Antibody Fv design against a bacterial thioesterase domain-containing protein

An arginine on a helix near the N terminus is the most distinctive residue at this site on the target, a bacterial thioesterase domain-containing protein. The site also takes in the start of the chain, part of a second helix, and a loop that runs into a strand.

Target sequence: MNTLADQFNARGADALPGHLGLVITHVSPTEVRSELGVKPTTMAPNGFLHAGSVVTLADTSCGYGCVANLPKDATGFTTIELKSNHLGTAREGTIDCVATPVHLGRTTQVWDATVTHRETGKTIALFRCTQMVLYPKA

Starting antibody Fv: VH: QVQLQQWGAGLLKPSETLSLTCAVYGGSLSGYYWSWIRQPPGKGLEWIGEINSSGRTNYNPSLKSRVTMSVDTSKNQFSLKVSSVTAADTAVYFCARPYDKKKKEAVWGKGTTVTVSS VL: QSVLTQPPSASGTPGQRVSISCSGSSSNIRFAYVWWYQQLPGTAPKLLIFDDNKRPSGVPDRFSGSKSGTSASLAISGLRSEDEADYYCAAIEATENAQVFGTGTKVTVL

Backbone model:
Amino acid sequence: MNTLADQFNARGADALPGHLGLVITHVSPTEVRSELGVKPTTMAPNGFLHAGSVVTLADTSCGYGCVANLPKDATGFTTIELKSNHLGTAREGTIDCVATPVHLGRTTQVWDATVTHRETGKTIALFRCTQMVLYPKA
Amino acid sequence: QVQLQQWGAGLLKPSETLSLTCAVYGGSLSGYYWSWIRQPPGKGLEWIGEINSSGRTNYNPSLKSRVTMSVDTSKNQFSLKVSSVTAADTAVYFCARPYDKKKKEAVWGKGTTVTVSS
Amino acid sequence: QSVLTQPPSASGTPGQRVSISCSGSSSNIRFAYVWWYQQLPGTAPKLLIFDDNKRPSGVPDRFSGSKSGTSASLAISGLRSEDEADYYCAAIEATENAQVFGTGTKVTVL
Repeated sequence: MNTLADQFNARGADALPGHLGLVITHVSPTEVRSELGVKPTTMAPNGFLHAGSVVTLADTSCGYGCVANLPKDATGFTTIELKSNHLGTAREGTIDCVATPVHLGRTTQVWDATVTHRETGKTIALFRCTQMVLYPKA
Repeated sequence: QVQLQQWGAGLLKPSETLSLTCAVYGGSLSGYYWSWIRQPPGKGLEWIGEINSSGRTNYNPSLKSRVTMSVDTSKNQFSLKVSSVTAADTAVYFCARPYDKKKKEAVWGKGTTVTVSS
Repeated sequence: QSVLTQPPSASGTPGQRVSISCSGSSSNIRFAYVWWYQQLPGTAPKLLIFDDNKRPSGVPDRFSGSKSGTSASLAISGLRSEDEADYYCAAIEATENAQVFGTGTKVTVL
């Protein structure tokens, strides 16, 4: 296990990201990149990419970005709000996610993510979330 | 079975540049990050940095300004330079491929003692 | 630089169980894997535990790793004189994109 991205992929293998085939390709304090295949297991019954699959891709990516920016005395984080504006869809190929920080505070972090269809370049979703940074009880 | 052999000058004066080389036998540089780790006398292990076969590096932030790593794929070797050495750089230096999940192993060199004299 | 904190020493008599703690943070131990290394005097470190709690081939099952929150632990059951060594935890520090070692624990067999 050589990189943090590899470790996150291994850690998520038996959880929701792994079940959807989500792959983290890059993790740093300033950017997380990831991808997800468009296939029957990531689609809604109507044959289009499930909005939940897109949200999972973006939310997972933002969470790993939060980890890369946790203060040393933090015990973790929890997501308190997320919003996704779904502007496109896909029936095949790959969607790519780029997550970037908007606000890196001691008690909160805010992250943006843009999801793009690789093959066409079309925007699939614009996503934002807020994480509350957790600390030991006083 | 992968083996690492390391060499370089063991005695330096302050302000000189430490230079060490590690050769990889029984395997390829490709597909891994290769590390340098040091251990001052009687002290713990300190990770210096890592490099892959394309030349991408990650360095210990406390050493980053003085550290340069390089790779020579034609010789299956990777190298460490530490500039502007002081007595605090006196240590045993190890090259390593830490853990490889696929091969379920870690591989370390035998170490090179570097002493920075006064 | 981030540091994983270990007790400087631990001791036991042959046959006893010894545990070594490794204290970190949410940017390392909680969300990344922990490795443990054994270093016999005068030798390079040897991988003892990988991915929190797994043993490489050839490592006896009396060595075990565990993790809870931001702390990890190495346990040695059935302590033997050959276990007298220094032990280091290690993990990736996400905020530095760097590997970090624990401060090290000298185990003495009495």

All structures and outcomes here are computed rather than measured, with each change in binding reflecting how a structure prediction model rates that variant's interface. Numbering is sequential along each chain. Binder residues are marked heavy or light, and unmarked residues belong to the target.

The light chain makes most of the starting interface. In CDR-L1, light S26 and light R30 hydrogen bond to the target backbone around T75, light F31 lies against R11, V67 and F77, and light Y33 meets M1, Q7 and A10. CDR-L3 touches L4 and the helix from V67 to N69, while the heavy chain reaches M1 and T3.

Light F31->Y, in CDR-L1, gives a better predicted binder. The tyrosine keeps the backbone hydrogen bond to R11 and the contacts with V67 and F77, but its ring now rests on L70 and G76 instead of R11. Nearby, light Y33 gains a hydrogen bond to the R11 backbone, light W35 meets Q7, and light D52 forms a salt bridge with R11. The added hydroxyl seems to settle the ring toward the strand and help its neighbours engage. This design becomes the running best.

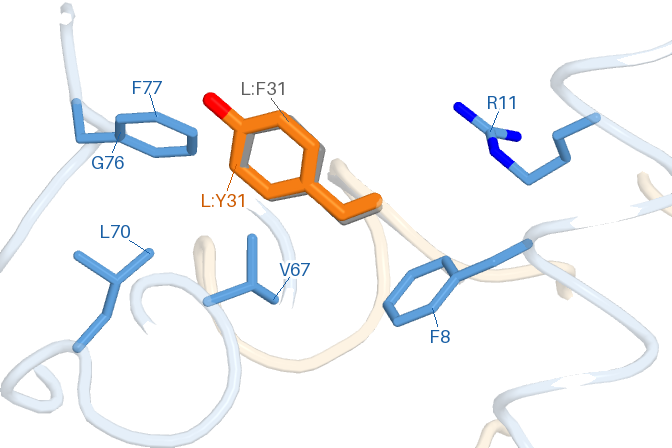
Light F31->Y among R11, V67, L70, G76 and F77, with the old side chain gray, the new one orange and target residues blue. Dashes in these pictures mark polar contacts in a single prediction; the text follows the consensus of the predictions, so the two can differ.

With light I92->L in CDR-L3, the design is less likely to bind, by the model. Isoleucine touches L4, whereas leucine reaches T3 and Q7 as well. Light A94 also picks up L4, but light W35 loses Q7. Moving the side-chain branch may crowd the space around Q7, so wider contact need not mean a closer fit. The isoleucine stays.

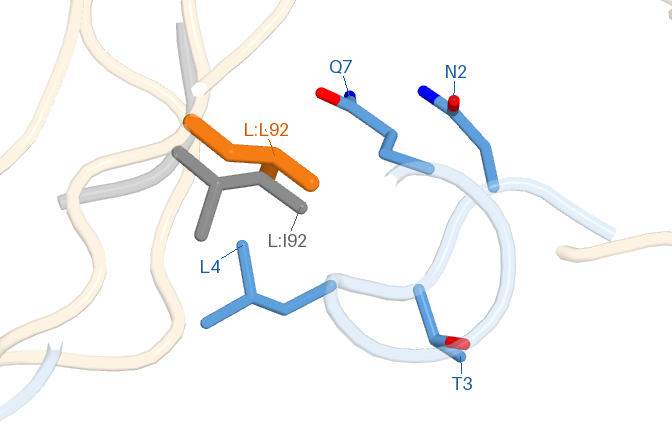
Light I92->L beside target T3, L4 and Q7.

Light A32->L makes binding more likely, by the model. The small alanine in CDR-L1 only grazes L4, Q7 and R11, while leucine sits against L4, Q7 and F8, and light A94 gains contact with L4. The longer nonpolar side chain probably fills spare room along the hydrophobic face of the target's first helix. It joins light Y31 in the running best.

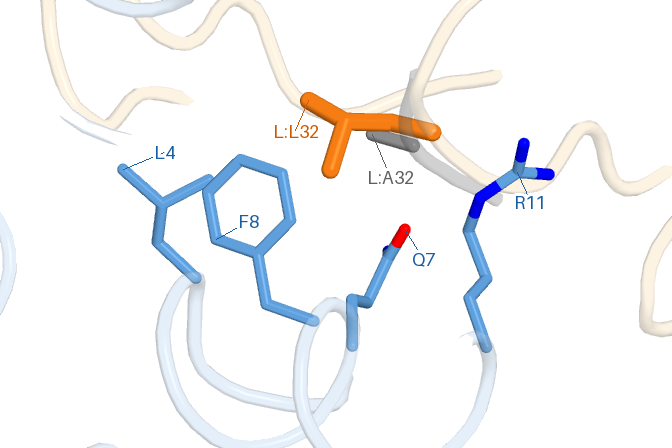
Light A32->L with target L4, Q7, F8 and R11.

Heavy Y33->A, in CDR-H1, leaves predicted binding about the same. The tyrosine leans on T3, and the alanine merely brushes M1. Since a whole ring can go with so little effect, the T3 contact appears to contribute little. The running best is unchanged.

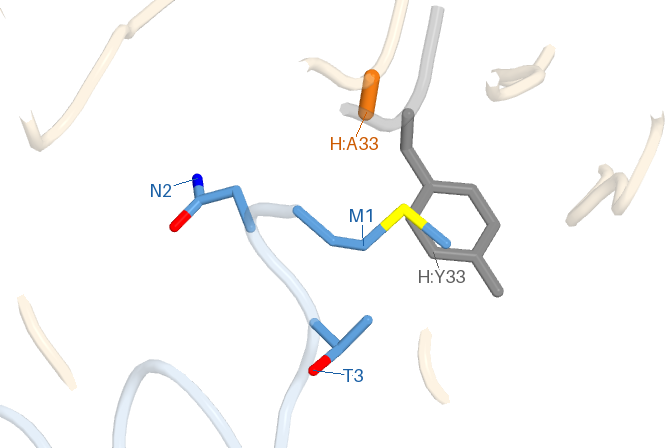
Heavy Y33->A near target M1, N2 and T3.

The reversion light Y31->F yields a far poorer predicted binder. Both rings contact V67, L70, G76 and F77, and both residues bond to R11 through their backbone. In the running best, however, the tyrosine also hydrogen bonds to the backbone of F77, and phenylalanine loses that bond. Light R30 stops resting on T75, and light I92 loses L4. The hydroxyl is the only chemical difference, which suggests that it holds the ring and the surrounding loops in place. Tyrosine is retained.

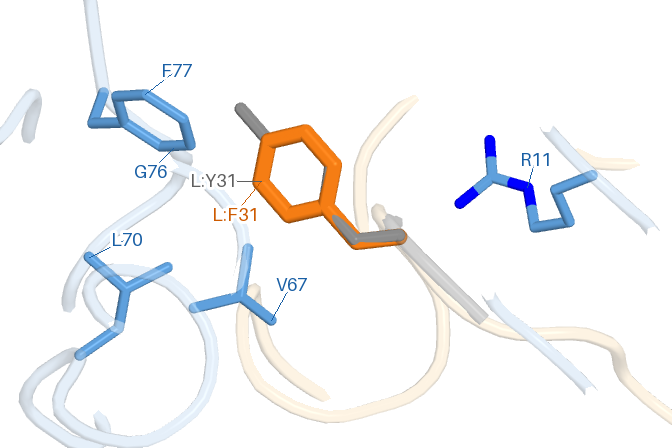
Light Y31->F amid target R11, V67, L70, G76 and F77.

Light Y31->Q is much less likely to bind, by the model. Glutamine preserves the backbone bond to R11 and the contact with V67, but gives up L70, G76 and F77, including the bond to the F77 backbone. Light R30 loses G76, and new contacts from light S26 to the T75 backbone and from light W35 to N2 do not compensate. A polar tip on a flexible side chain is apparently not enough, and the position seems to need ring and hydroxyl together. The substitution is dropped.

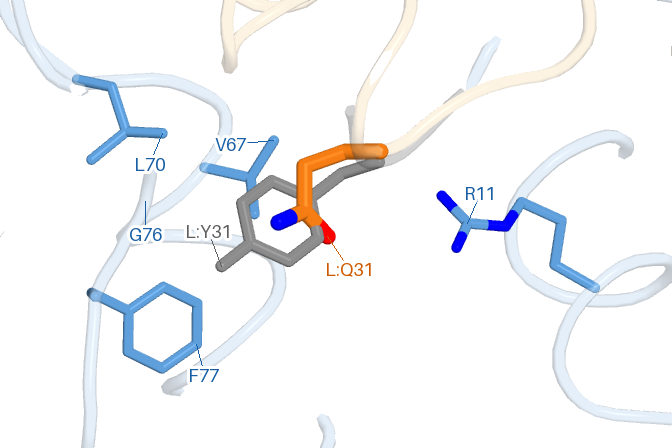
Light Y31->Q shown with target R11, V67, L70, G76 and F77.

Light S26->M, earlier in CDR-L1, produces a much poorer predicted binder. Serine hydrogen bonds to the backbone of A74 and touches T75. Methionine spreads over L70, T75 and G76 but lacks that bond. Light R30 also loses its hold on T75 and G76 and ends up near the like charge of R11. The bulkier side chain probably displaces light R30 from the strand, where exposed backbone suits polar partners. The running best keeps serine.

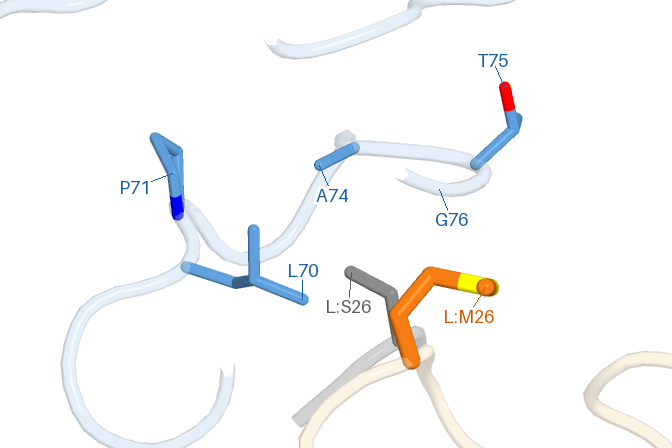
Light S26->M alongside target L70, A74, T75 and G76.

After heavy P98->M in CDR-H3, the design is about as likely to bind as before, by the model. Proline touches M1, and methionine finds no stable partner on the target. Chain ends are often mobile, which may be why the M1 contact is dispensable. Proline remains.

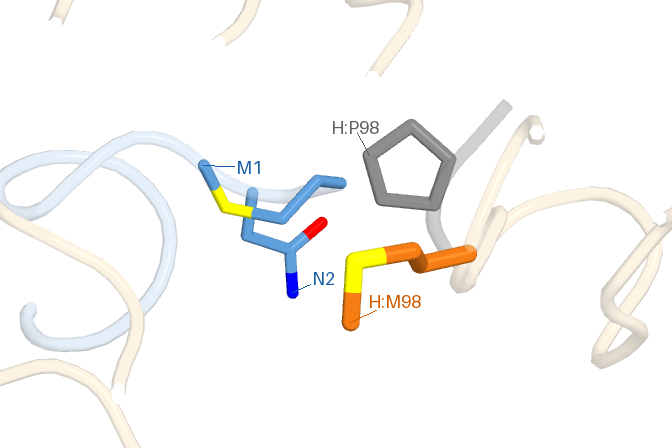
Heavy P98->M near target M1 and N2.

Light Y33->F is neither a better nor a poorer predicted binder. Phenylalanine covers Q7, A10 and R11 as tyrosine does, although the backbone hydrogen bond to Q7 disappears and light I92 loses L4. This CDR-L1 hydroxyl seems to matter much less than the one on light Y31. The substitution is not carried forward.

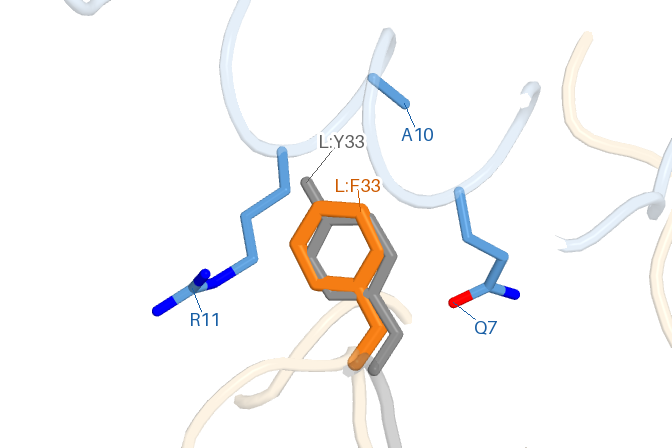
Light Y33->F against target Q7, A10 and R11.

In CDR-L2, light D52->I makes a poorer predicted binder. Aspartate forms a salt bridge with R11, while isoleucine makes no lasting contact with the target. The likely cost is the loss of a negative charge beside the arginine, something a hydrocarbon side chain cannot replace. Aspartate is kept.

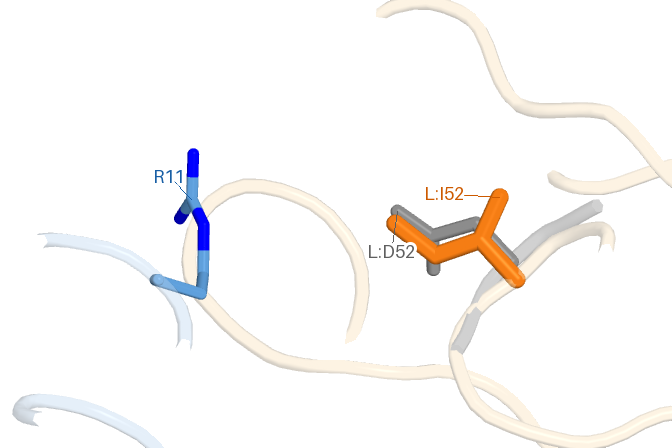
Light D52->I with target R11.

Heavy P98->L makes no appreciable difference to predicted binding. Like methionine, leucine gives up the proline's contact with M1 and forms no steady replacement. Together the two designs suggest that this position bears little of the interface, and the running best stands.

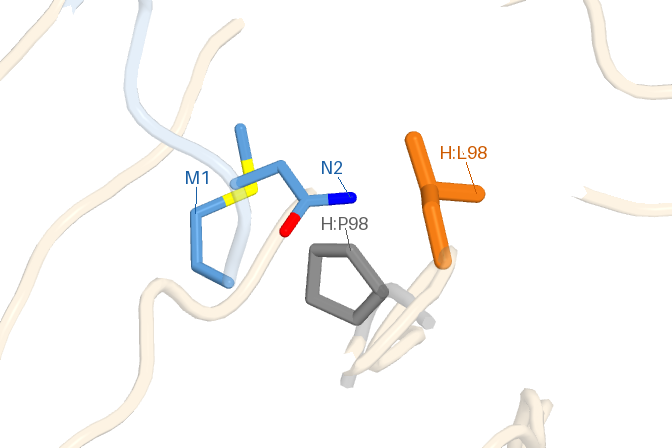
Heavy P98->L beside target M1 and N2.

Light Y33->N gives a comparable predicted binder. Asparagine retains the backbone bond to Q7 and contact with Q7 and R11, loses A10, and hydrogen bonds to R11. That polar contact may offset the smaller surface, and an aromatic ring does not appear essential here. Tyrosine stays in the running best.

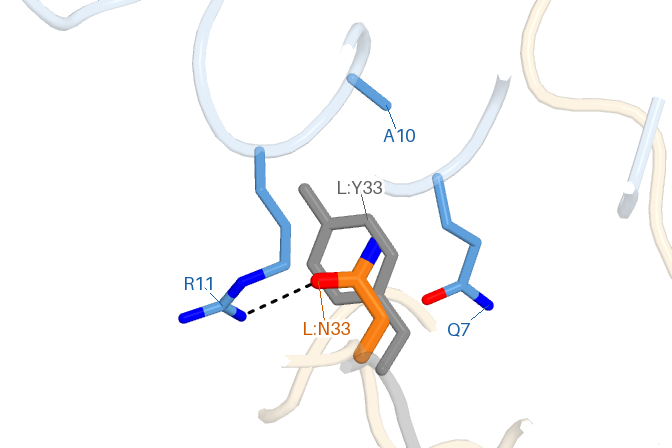
Light Y33->N next to target Q7, A10 and R11.

With heavy Y33->N, the modelled likelihood of binding holds about level. Where tyrosine rests on T3, asparagine only skims M1 and T3. As with alanine, the result points to a peripheral position, and the substitution is not adopted.

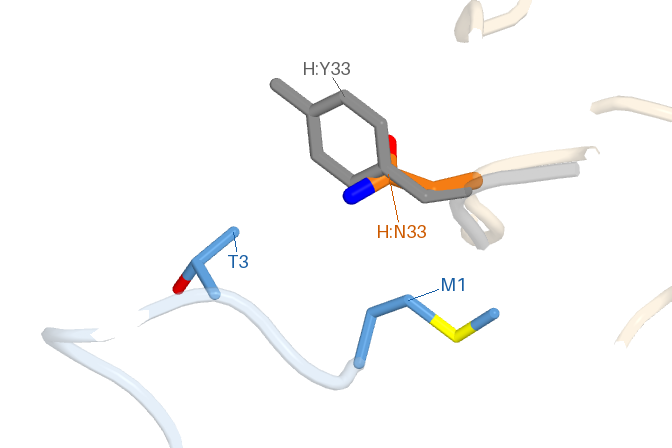
Heavy Y33->N with target M1 and T3.

Light I92->T is a better predicted binder. In the running best, isoleucine lies against T3, L4 and Q7. Threonine keeps L4 and forms a hydrogen bond to Q7, while the T3 contact goes and light A94 loses L4. Unlike leucine, threonine branches at the same carbon as isoleucine, and it plausibly suits this mixed surface by offering a methyl group to L4 and a hydroxyl to Q7. It enters the running best alongside light Y31 and light L32.

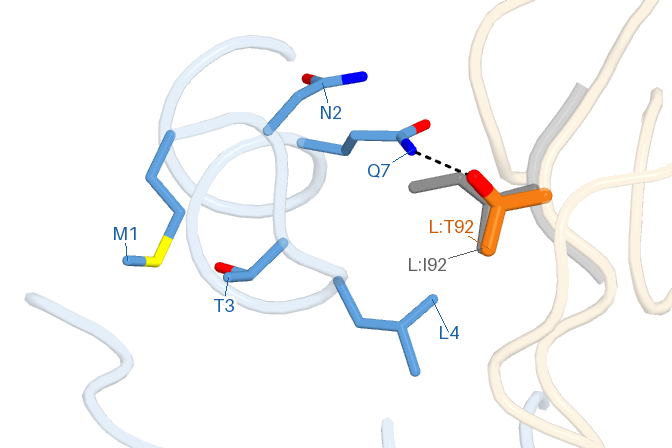
Light I92->T beside target T3, L4 and Q7.

Repeated on this new background, light S26->M is again far less likely to bind, by the model. Methionine touches T75 and G76 but forfeits the serine's bond to the A74 backbone. Light R30 loses its hydrogen bonds with R11 and the T75 backbone, along with its contact with G76. The disturbance of light R30 in both backgrounds supports the idea that a small polar residue lets this part of the loop lie against the strand. Serine stays.

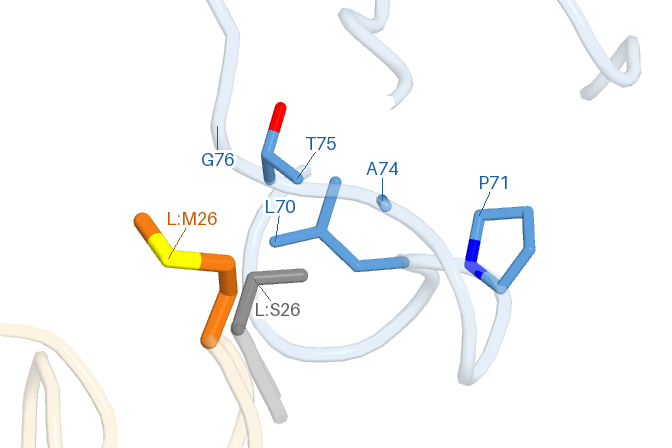
Light S26->M in the design carrying light T92, with target L70, A74, T75 and G76.

Light L32->H results in a far poorer predicted binder. Leucine nestles against L4, Q7 and F8, but with histidine the model cannot place the antibody reliably, so there are no new contacts to interpret. A rigid, polar ring may be a poor match for this largely hydrophobic patch. Leucine is retained.

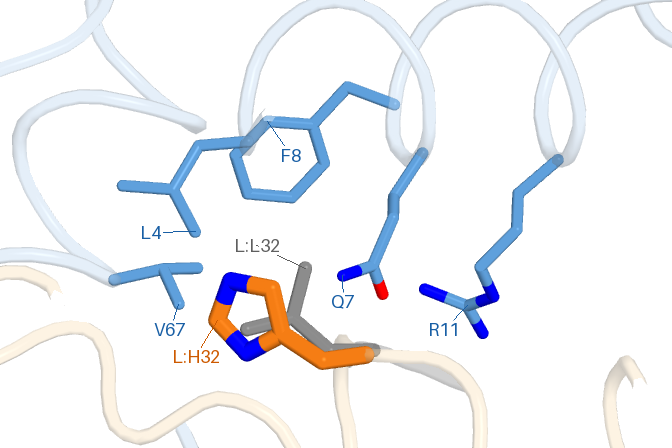
Light L32->H laid onto the earlier design's pose, with target L4, Q7, F8, R11 and V67.

Light N97->D, in CDR-L3, is about equally likely to bind, by the model. Asparagine and aspartate are similar in shape and both touch L4, so the added charge seems to be tolerated without helping. The running best keeps asparagine.

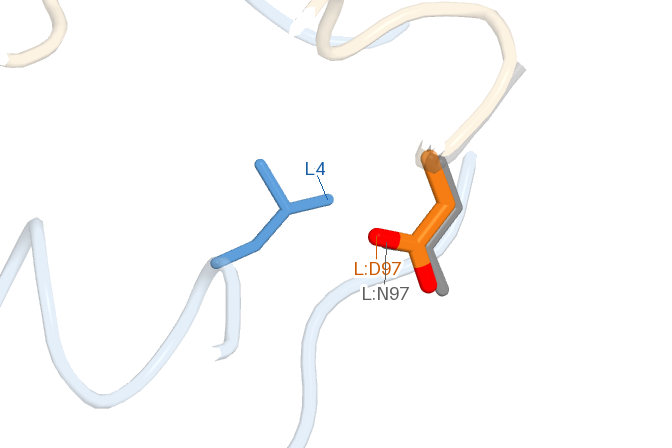
Light N97->D next to target L4.

The best design overall carries light F31->Y, light A32->L and light I92->T, with the heavy chain unchanged. It is a far better predicted binder than the starting Fv, and its interface is modelled with confidence.

Final design: VH: QVQLQQWGAGLLKPSETLSLTCAVYGGSLSGYYWSWIRQPPGKGLEWIGEINSSGRTNYNPSLKSRVTMSVDTSKNQFSLKVSSVTAADTAVYFCARPYDKKKKEAVWGKGTTVTVSS VL: QSVLTQPPSASGTPGQRVSISCSGSSSNIRYLYVWWYQQLPGTAPKLLIFDDNKRPSGVPDRFSGSKSGTSASLAISGLRSEDEADYYCAATEATENAQVFGTGTKVTVL

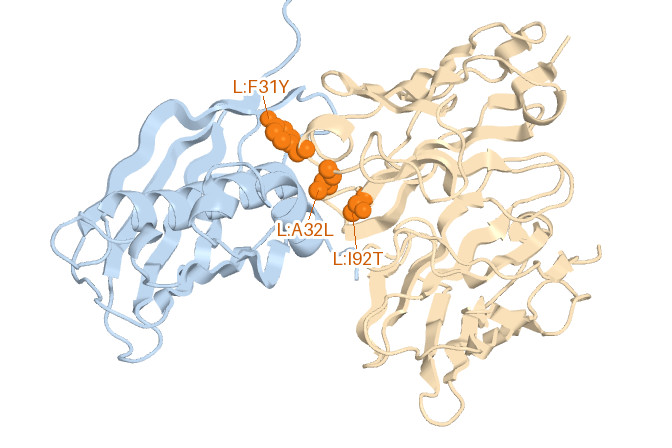
The whole final complex, with the target pale blue, the binder pale orange and the side chains that differ from the start as orange spheres.

For this target, the predictions favor an interface carried by the light chain, with CDR-L1 spanning the first helix and the strand. They favor tyrosine at light 31, its ring on V67, L70, G76 and F77 and its hydroxyl within reach of the F77 backbone. Light 32 does best with an aliphatic side chain large enough to meet L4 and F8, and light 92 with a threonine that touches L4 while bonding to Q7. A small hydrogen-bonding residue at light 26, together with light R30, engages the backbone at A74 and T75, and an acidic residue at light 52 pairs with R11.

The predictions disfavor removing the hydroxyl or the ring at light 31, and they count against methionine at light 26, histidine at light 32, leucine at light 92 and a nonpolar replacement at light 52. Light 33, light 97, heavy 33 and heavy 98 accept the substitutions tried with little change in predicted binding.